Side-chain changes in a nanobody against an Acidianus TusA family protein

The target was a sulfurtransferase TusA family protein from Acidianus. Its site was a mostly helical surface with both hydrophobic and charged side chains.

Target sequence: MEELNLVSLECPEPFLKVSAKIMEIKGGEQLKVLYKDPKCDEMLLQLMDLANCQVLQHEEKDGVFTLIIEKKGEKKKVDLSDFTGC

Starting nanobody sequence: QLQLVESGGGLVQPGGSLRLSCEASGFTFSELPLAWYRQAPGKQRELVAFINPQLMTVYADSVKGRFTISRDNAKNTVYLQMNSLRPEDTAIYYCAKIAADSVSEGGNYWGKGTPVTVSS

Predicted complex (target, then binder):
């Protein structure tokens, strides 16, 4: 399971980095992410929904968030035309 | 190796439009998560727009409704259409590929920038 420690980065950079990593991993693979900032936490949870990733663990301790996700198979990608992004 | 080359910057009047281009070479373009950033004199570099080809686009609040990011895979190019330009949009605009790592801006691939001046 790959880990991204993004605690030192400011929003929106953790969101951008995780979005880029999701494009590189395959369906069924897992990713662990560490970050701060409740605003990034909100954005990352929205990203998991858009990217069809399952949240396996989501917790906060002493201001540090831990998010563990599993990328679902490519069959559910956002090539559905109802996504606007704006 | 990845190369990002911006073009299309220039001088424009308030209310005008410009289209910036970022041509990518050396990678499979259709899967690149690309962004436009800008940096005005004396300010920190800030995200303007982001495109993840399979997921979504993201815009800074200050440009929503005025700027549009898009991509043309046949030309290996990402565009930033900038409408209703304001003096506050004056900056050097940079194209970047977002690195999937834990390194801040230093891990990204950056173009050299294209200057945009919005002035009467």

All structures and effects on binding were computed by a model rather than measured. Residues are numbered sequentially along each chain, not by an antibody scheme.

In the starting nanobody, CDR2 residues F50, M56 and V58 covered a hydrophobic patch around target F15, L16 and L47. CDR3 surrounded target K17 with hydrogen bonds and a salt bridge from D101. Each candidate was compared with the parent sequence, meaning the best design up to that point.

The first candidate carried Q54F and M56I in CDR2, and its predicted affinity was higher. Q54 had touched only target M23, whereas F54 also reached target L47 and A51, nonpolar partners that suit an aromatic ring. I56 retained target F15 and L47 and added L50. The pose shifted too, and neither mutation could be credited alone. Both entered the parent sequence.

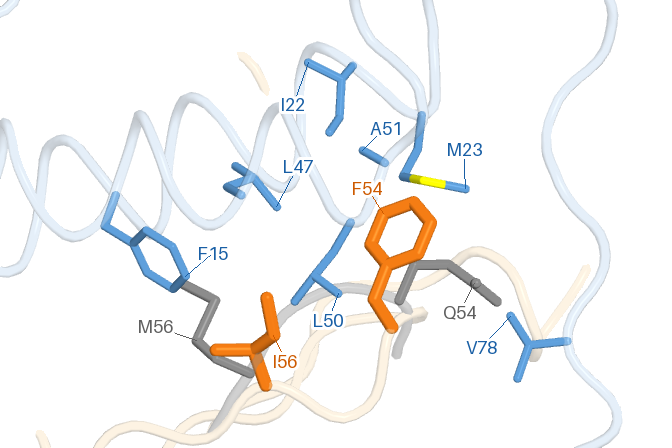
Q54F and M56I near target F15, M23 and L47, with the old binder laid onto the new pose, old side chains gray, new ones orange and target residues blue. Here and below, any dashes link polar atoms that lie close in one sampled model; the discussion ignores those that don't recur across predictions.

D101A with S102N, in CDR3, ranked lower. Alanine could not keep the salt bridge to target K17, and N102, like the serine, only grazed the target around L4 and N5. The lost charge pair was the likelier cause, and the parent sequence stayed unchanged.

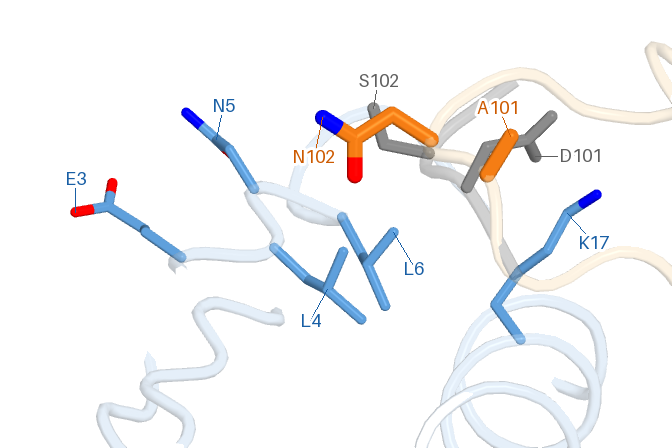
D101A and S102N with target L4, N5 and K17.

V58F in CDR2 and S102E in CDR3 were together expected to enhance affinity. V58 had rested on target P12 and F15; the larger F58 met P12, M43 and the target's tail at F83, T84 and C86. Binder T57 and Y59 also formed backbone hydrogen bonds with target F83. E102, longer than serine, settled against target L4, N5 and L6 and hydrogen-bonded to the N5 backbone. Either extension may have helped, and both were carried forward.

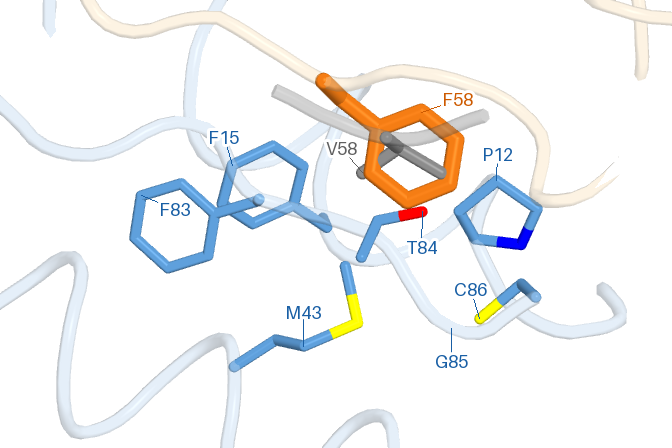
V58F among target P12, F15, M43 and F83.

The CDR2 pair P53A and F54L was predicted to be harmless, though no improvement. Both positions stayed against target M23, and L54 added target A51. Smaller nonpolar side chains apparently sufficed here, but the pair was not adopted.

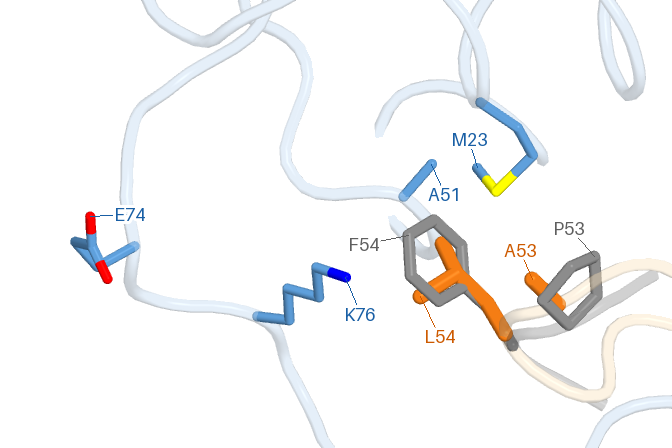
P53A and F54L beside target M23 and A51.

F54V alone left predicted affinity about the same. Valine gave up target M23 and lay against target K75, suggesting that this parent did not depend on a ring at position 54. F54 was retained.

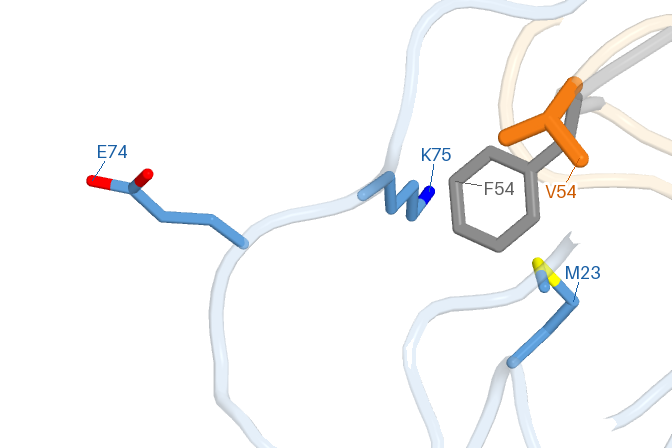
F54V with target M23, E74 and K75.

Combining F50I and F54L made the nanobody far less likely to bind, by the model. The candidate could not be placed reliably, so its contacts were unknown. Because F54L had been tolerated alongside P53A, suspicion fell on the loss of the F50 ring, which had spanned target F15, L16 and S19.

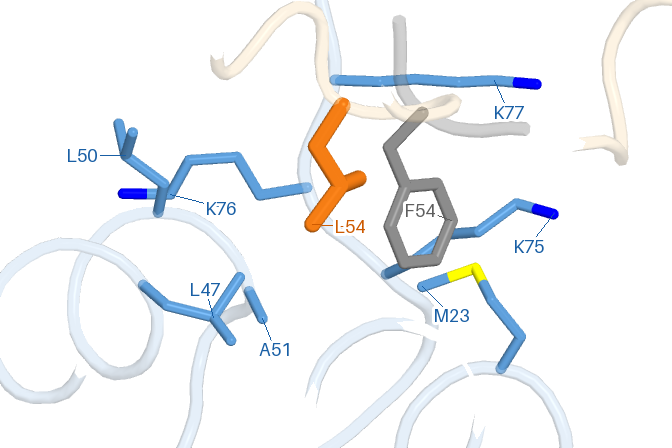
F54L with target M23, L47, L50 and A51.

E102D with N108E, in CDR3, ranked far lower. The shorter D102 kept the hydrogen bond to target N5 but lay closely against only target L4. N108 had merely brushed target K17, while E108 brought a negative charge near target E24. Repulsion, reduced reach or both could have been responsible.

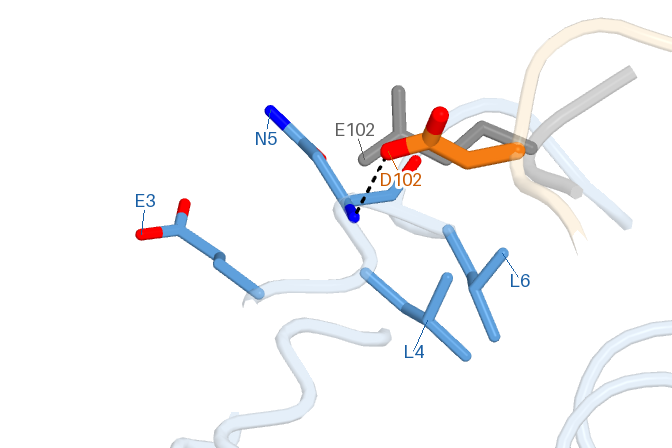
E102D beside target E3, L4, N5 and L6.

Predicted affinity also fell sharply with the CDR3 mutations I98M and A100Q. In the parent, I98 had contacted target L16 and A20, and A100 had sat against target A20 and K21. Longer side chains may have fitted poorly so close to the helix, but the model gave no dependable structure to check this.

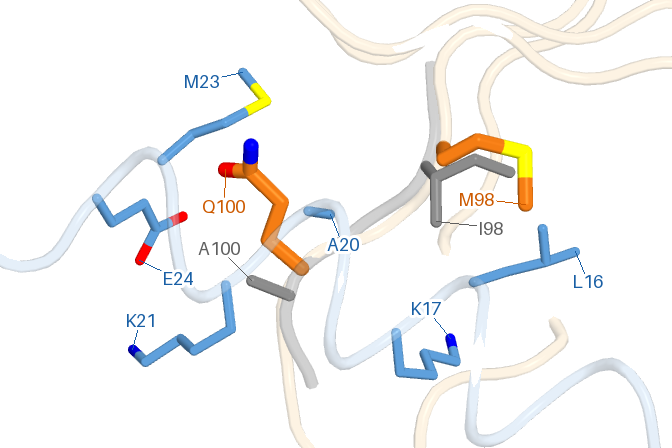
I98M and A100Q near target L16, A20 and K21.

L55I in CDR2 with A100H was predicted to be very harmful. L55 had made little contact, whereas I55 touched target A51 and formed a backbone hydrogen bond with target S81. H100 kept alanine's partners and added target E24. However, binder D101 lost its salt bridge, and E102 its hydrogen bond to target N5. The bulky histidine may have unsettled CDR3, outweighing the local gains.

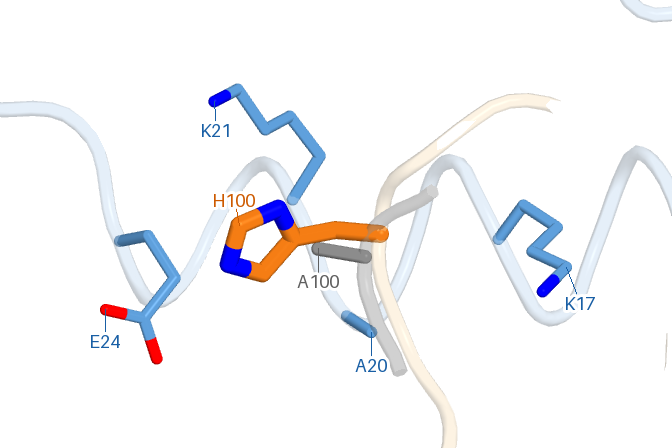
A100H with target K17, A20, K21 and E24.

The candidate with T57R in CDR2 and S104P in CDR3 ranked about level with the parent. R57 replaced a hydrogen bond to target D82 with a salt bridge and added backbone pairing with target S81. P104 traded serine's hydrogen bond to target E13 for contact with target L9. Gains and losses may have cancelled, and neither mutation was kept.

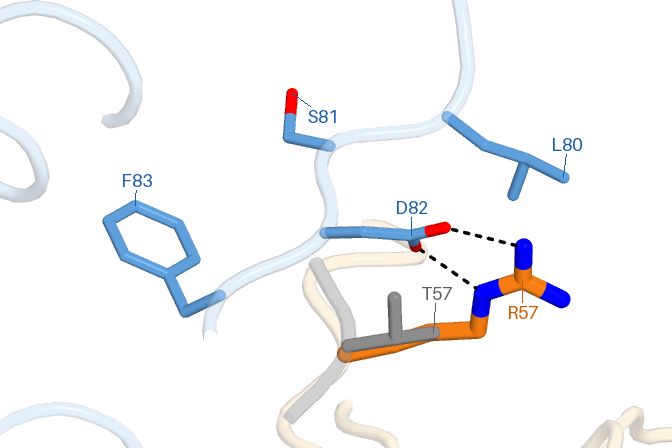
T57R alongside target L80, S81, D82 and F83.

I56Q with I98F was expected to reduce affinity. I56 had lain against target L50 and F83. In a shifted pose, Q56 hydrogen-bonded to target Q46 and the M43 backbone, but sat among hydrophobic target F15, L47 and L50. F98 kept target L16 and lost A20. Burying a polar amide or enlarging position 98 could each have carried a cost.

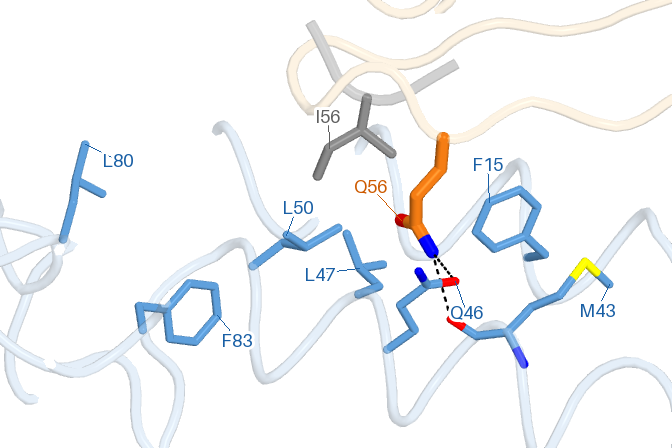
I56Q among target F15, M43, Q46, L47 and L50.

With A100E and D101E, predicted affinity was much lower. E100 stayed on target K21 but left A20, and E101 made a backbone hydrogen bond to target K17 in place of the salt bridge. Keeping the negative charge did not preserve that pairing, which suggested that geometry mattered too.

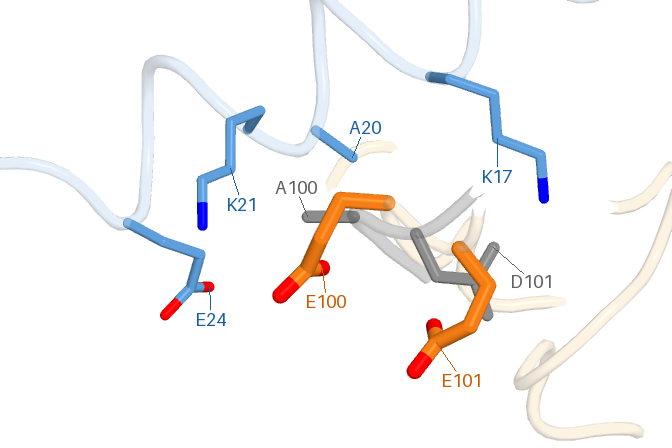
A100E and D101E near target K17, A20 and K21.

E102L together with S104D ranked far below the parent. Leucine, whose side chain cannot hydrogen-bond, lost the link to the target N5 backbone and only skimmed that region. D104 found no stable partner where serine had bonded to target E13, perhaps because the two acids repelled each other. The pose also moved.

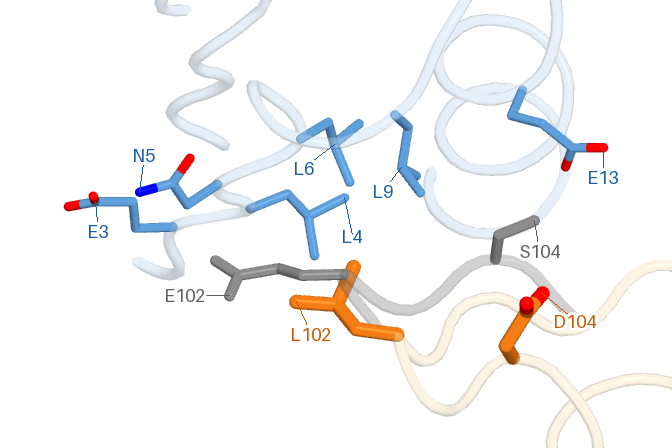
E102L and S104D with target L4, N5, L6 and E13.

I56W and E102N were expected to reduce affinity greatly. Tryptophan spread across target L47, L50, A51, K77, V78 and L80, while the binder's backbone pairing with target F83 disappeared. N102 lost glutamate's close fit and hydrogen bond at target N5. The broader contact at 56 did not rescue the candidate and may itself have been disruptive.

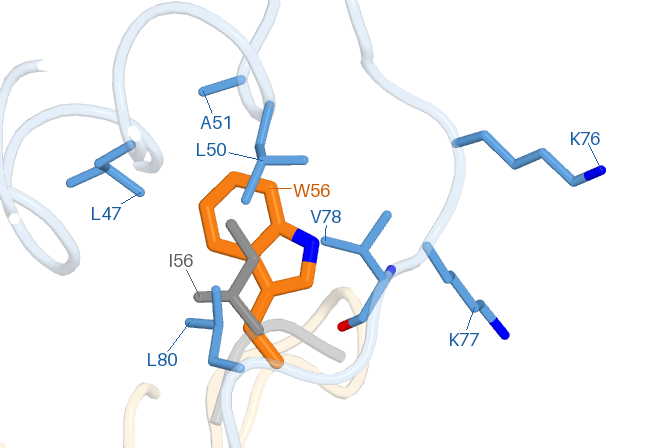
I56W among target L47, L50, A51 and L80.

P53I in CDR2 with A99L in CDR3 was predicted to be harmful. I53 still touched target M23, and L99 kept the backbone hydrogen bond to target K17. Binder F54 left target M23 as P33 and N52 gained it, so the contacts did not clearly explain the result.

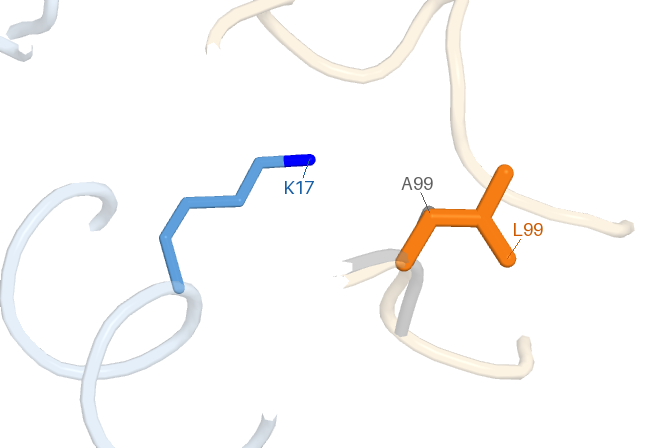
A99L beside target K17.

I56M, which restored the starting methionine, raised predicted affinity and was kept. Where I56 had touched target L50 and F83, M56 lay against target F15, Q46, L47 and L50. Its flexible, unbranched, nonpolar chain probably fitted this helical patch better. Binder T57 and F58 lost contacts with the target's tail, so those appeared dispensable. This isolated change also hinted that the first candidate's gain had come from Q54F, although the surrounding sequence differed.

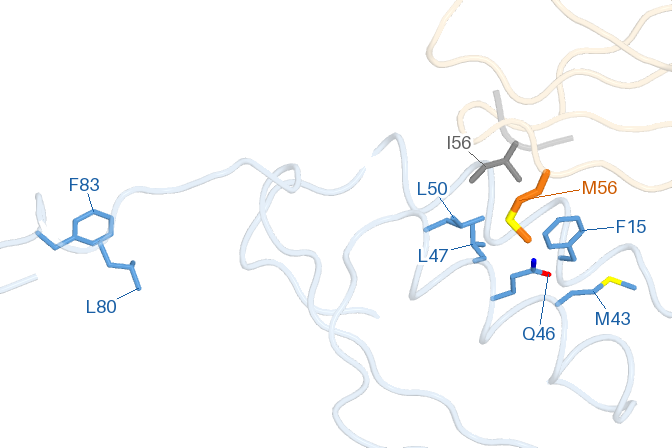
I56M among target F15, Q46, L47 and L50.

That candidate was the best overall. It differed from the start by Q54F, V58F and S102E, ranked far higher, and had a confidently predicted interface.

Final sequence: QLQLVESGGGLVQPGGSLRLSCEASGFTFSELPLAWYRQAPGKQRELVAFINPFLMTFYADSVKGRFTISRDNAKNTVYLQMNSLRPEDTAIYYCAKIAADEVSEGGNYWGKGTPVTVSS

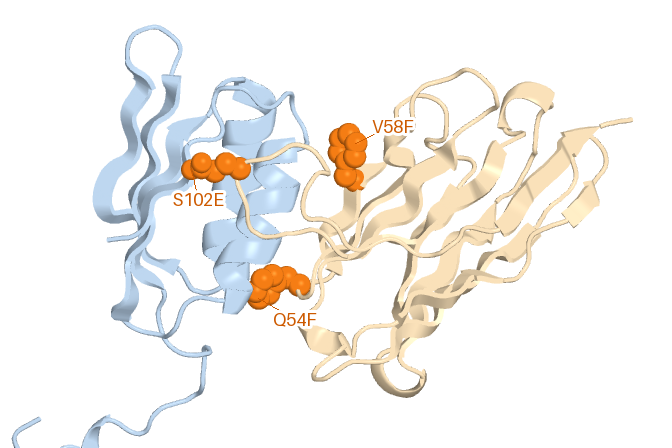
The whole final complex, with the target pale blue, the binder pale orange and side chains that differ from the start as orange spheres.

Against this target, the predictions favored a hydrophobic CDR2: phenylalanine at 50 over target F15 and L16, methionine at 56 against target F15, L47 and L50, and phenylalanine at 58 near target P12 and M43. Position 54 accepted several nonpolar side chains. In CDR3, they favored I98 and a small A100 against the helix, D101 paired with target K17, E102 reaching the target N5 backbone, and S104 bonded to target E13. Most of these preferences were inferred from paired mutations. With that caution, the predictions argued against removing the ring at 50, enlarging positions 98 to 100, replacing D101 or E102, and placing acids near target E13 or E24.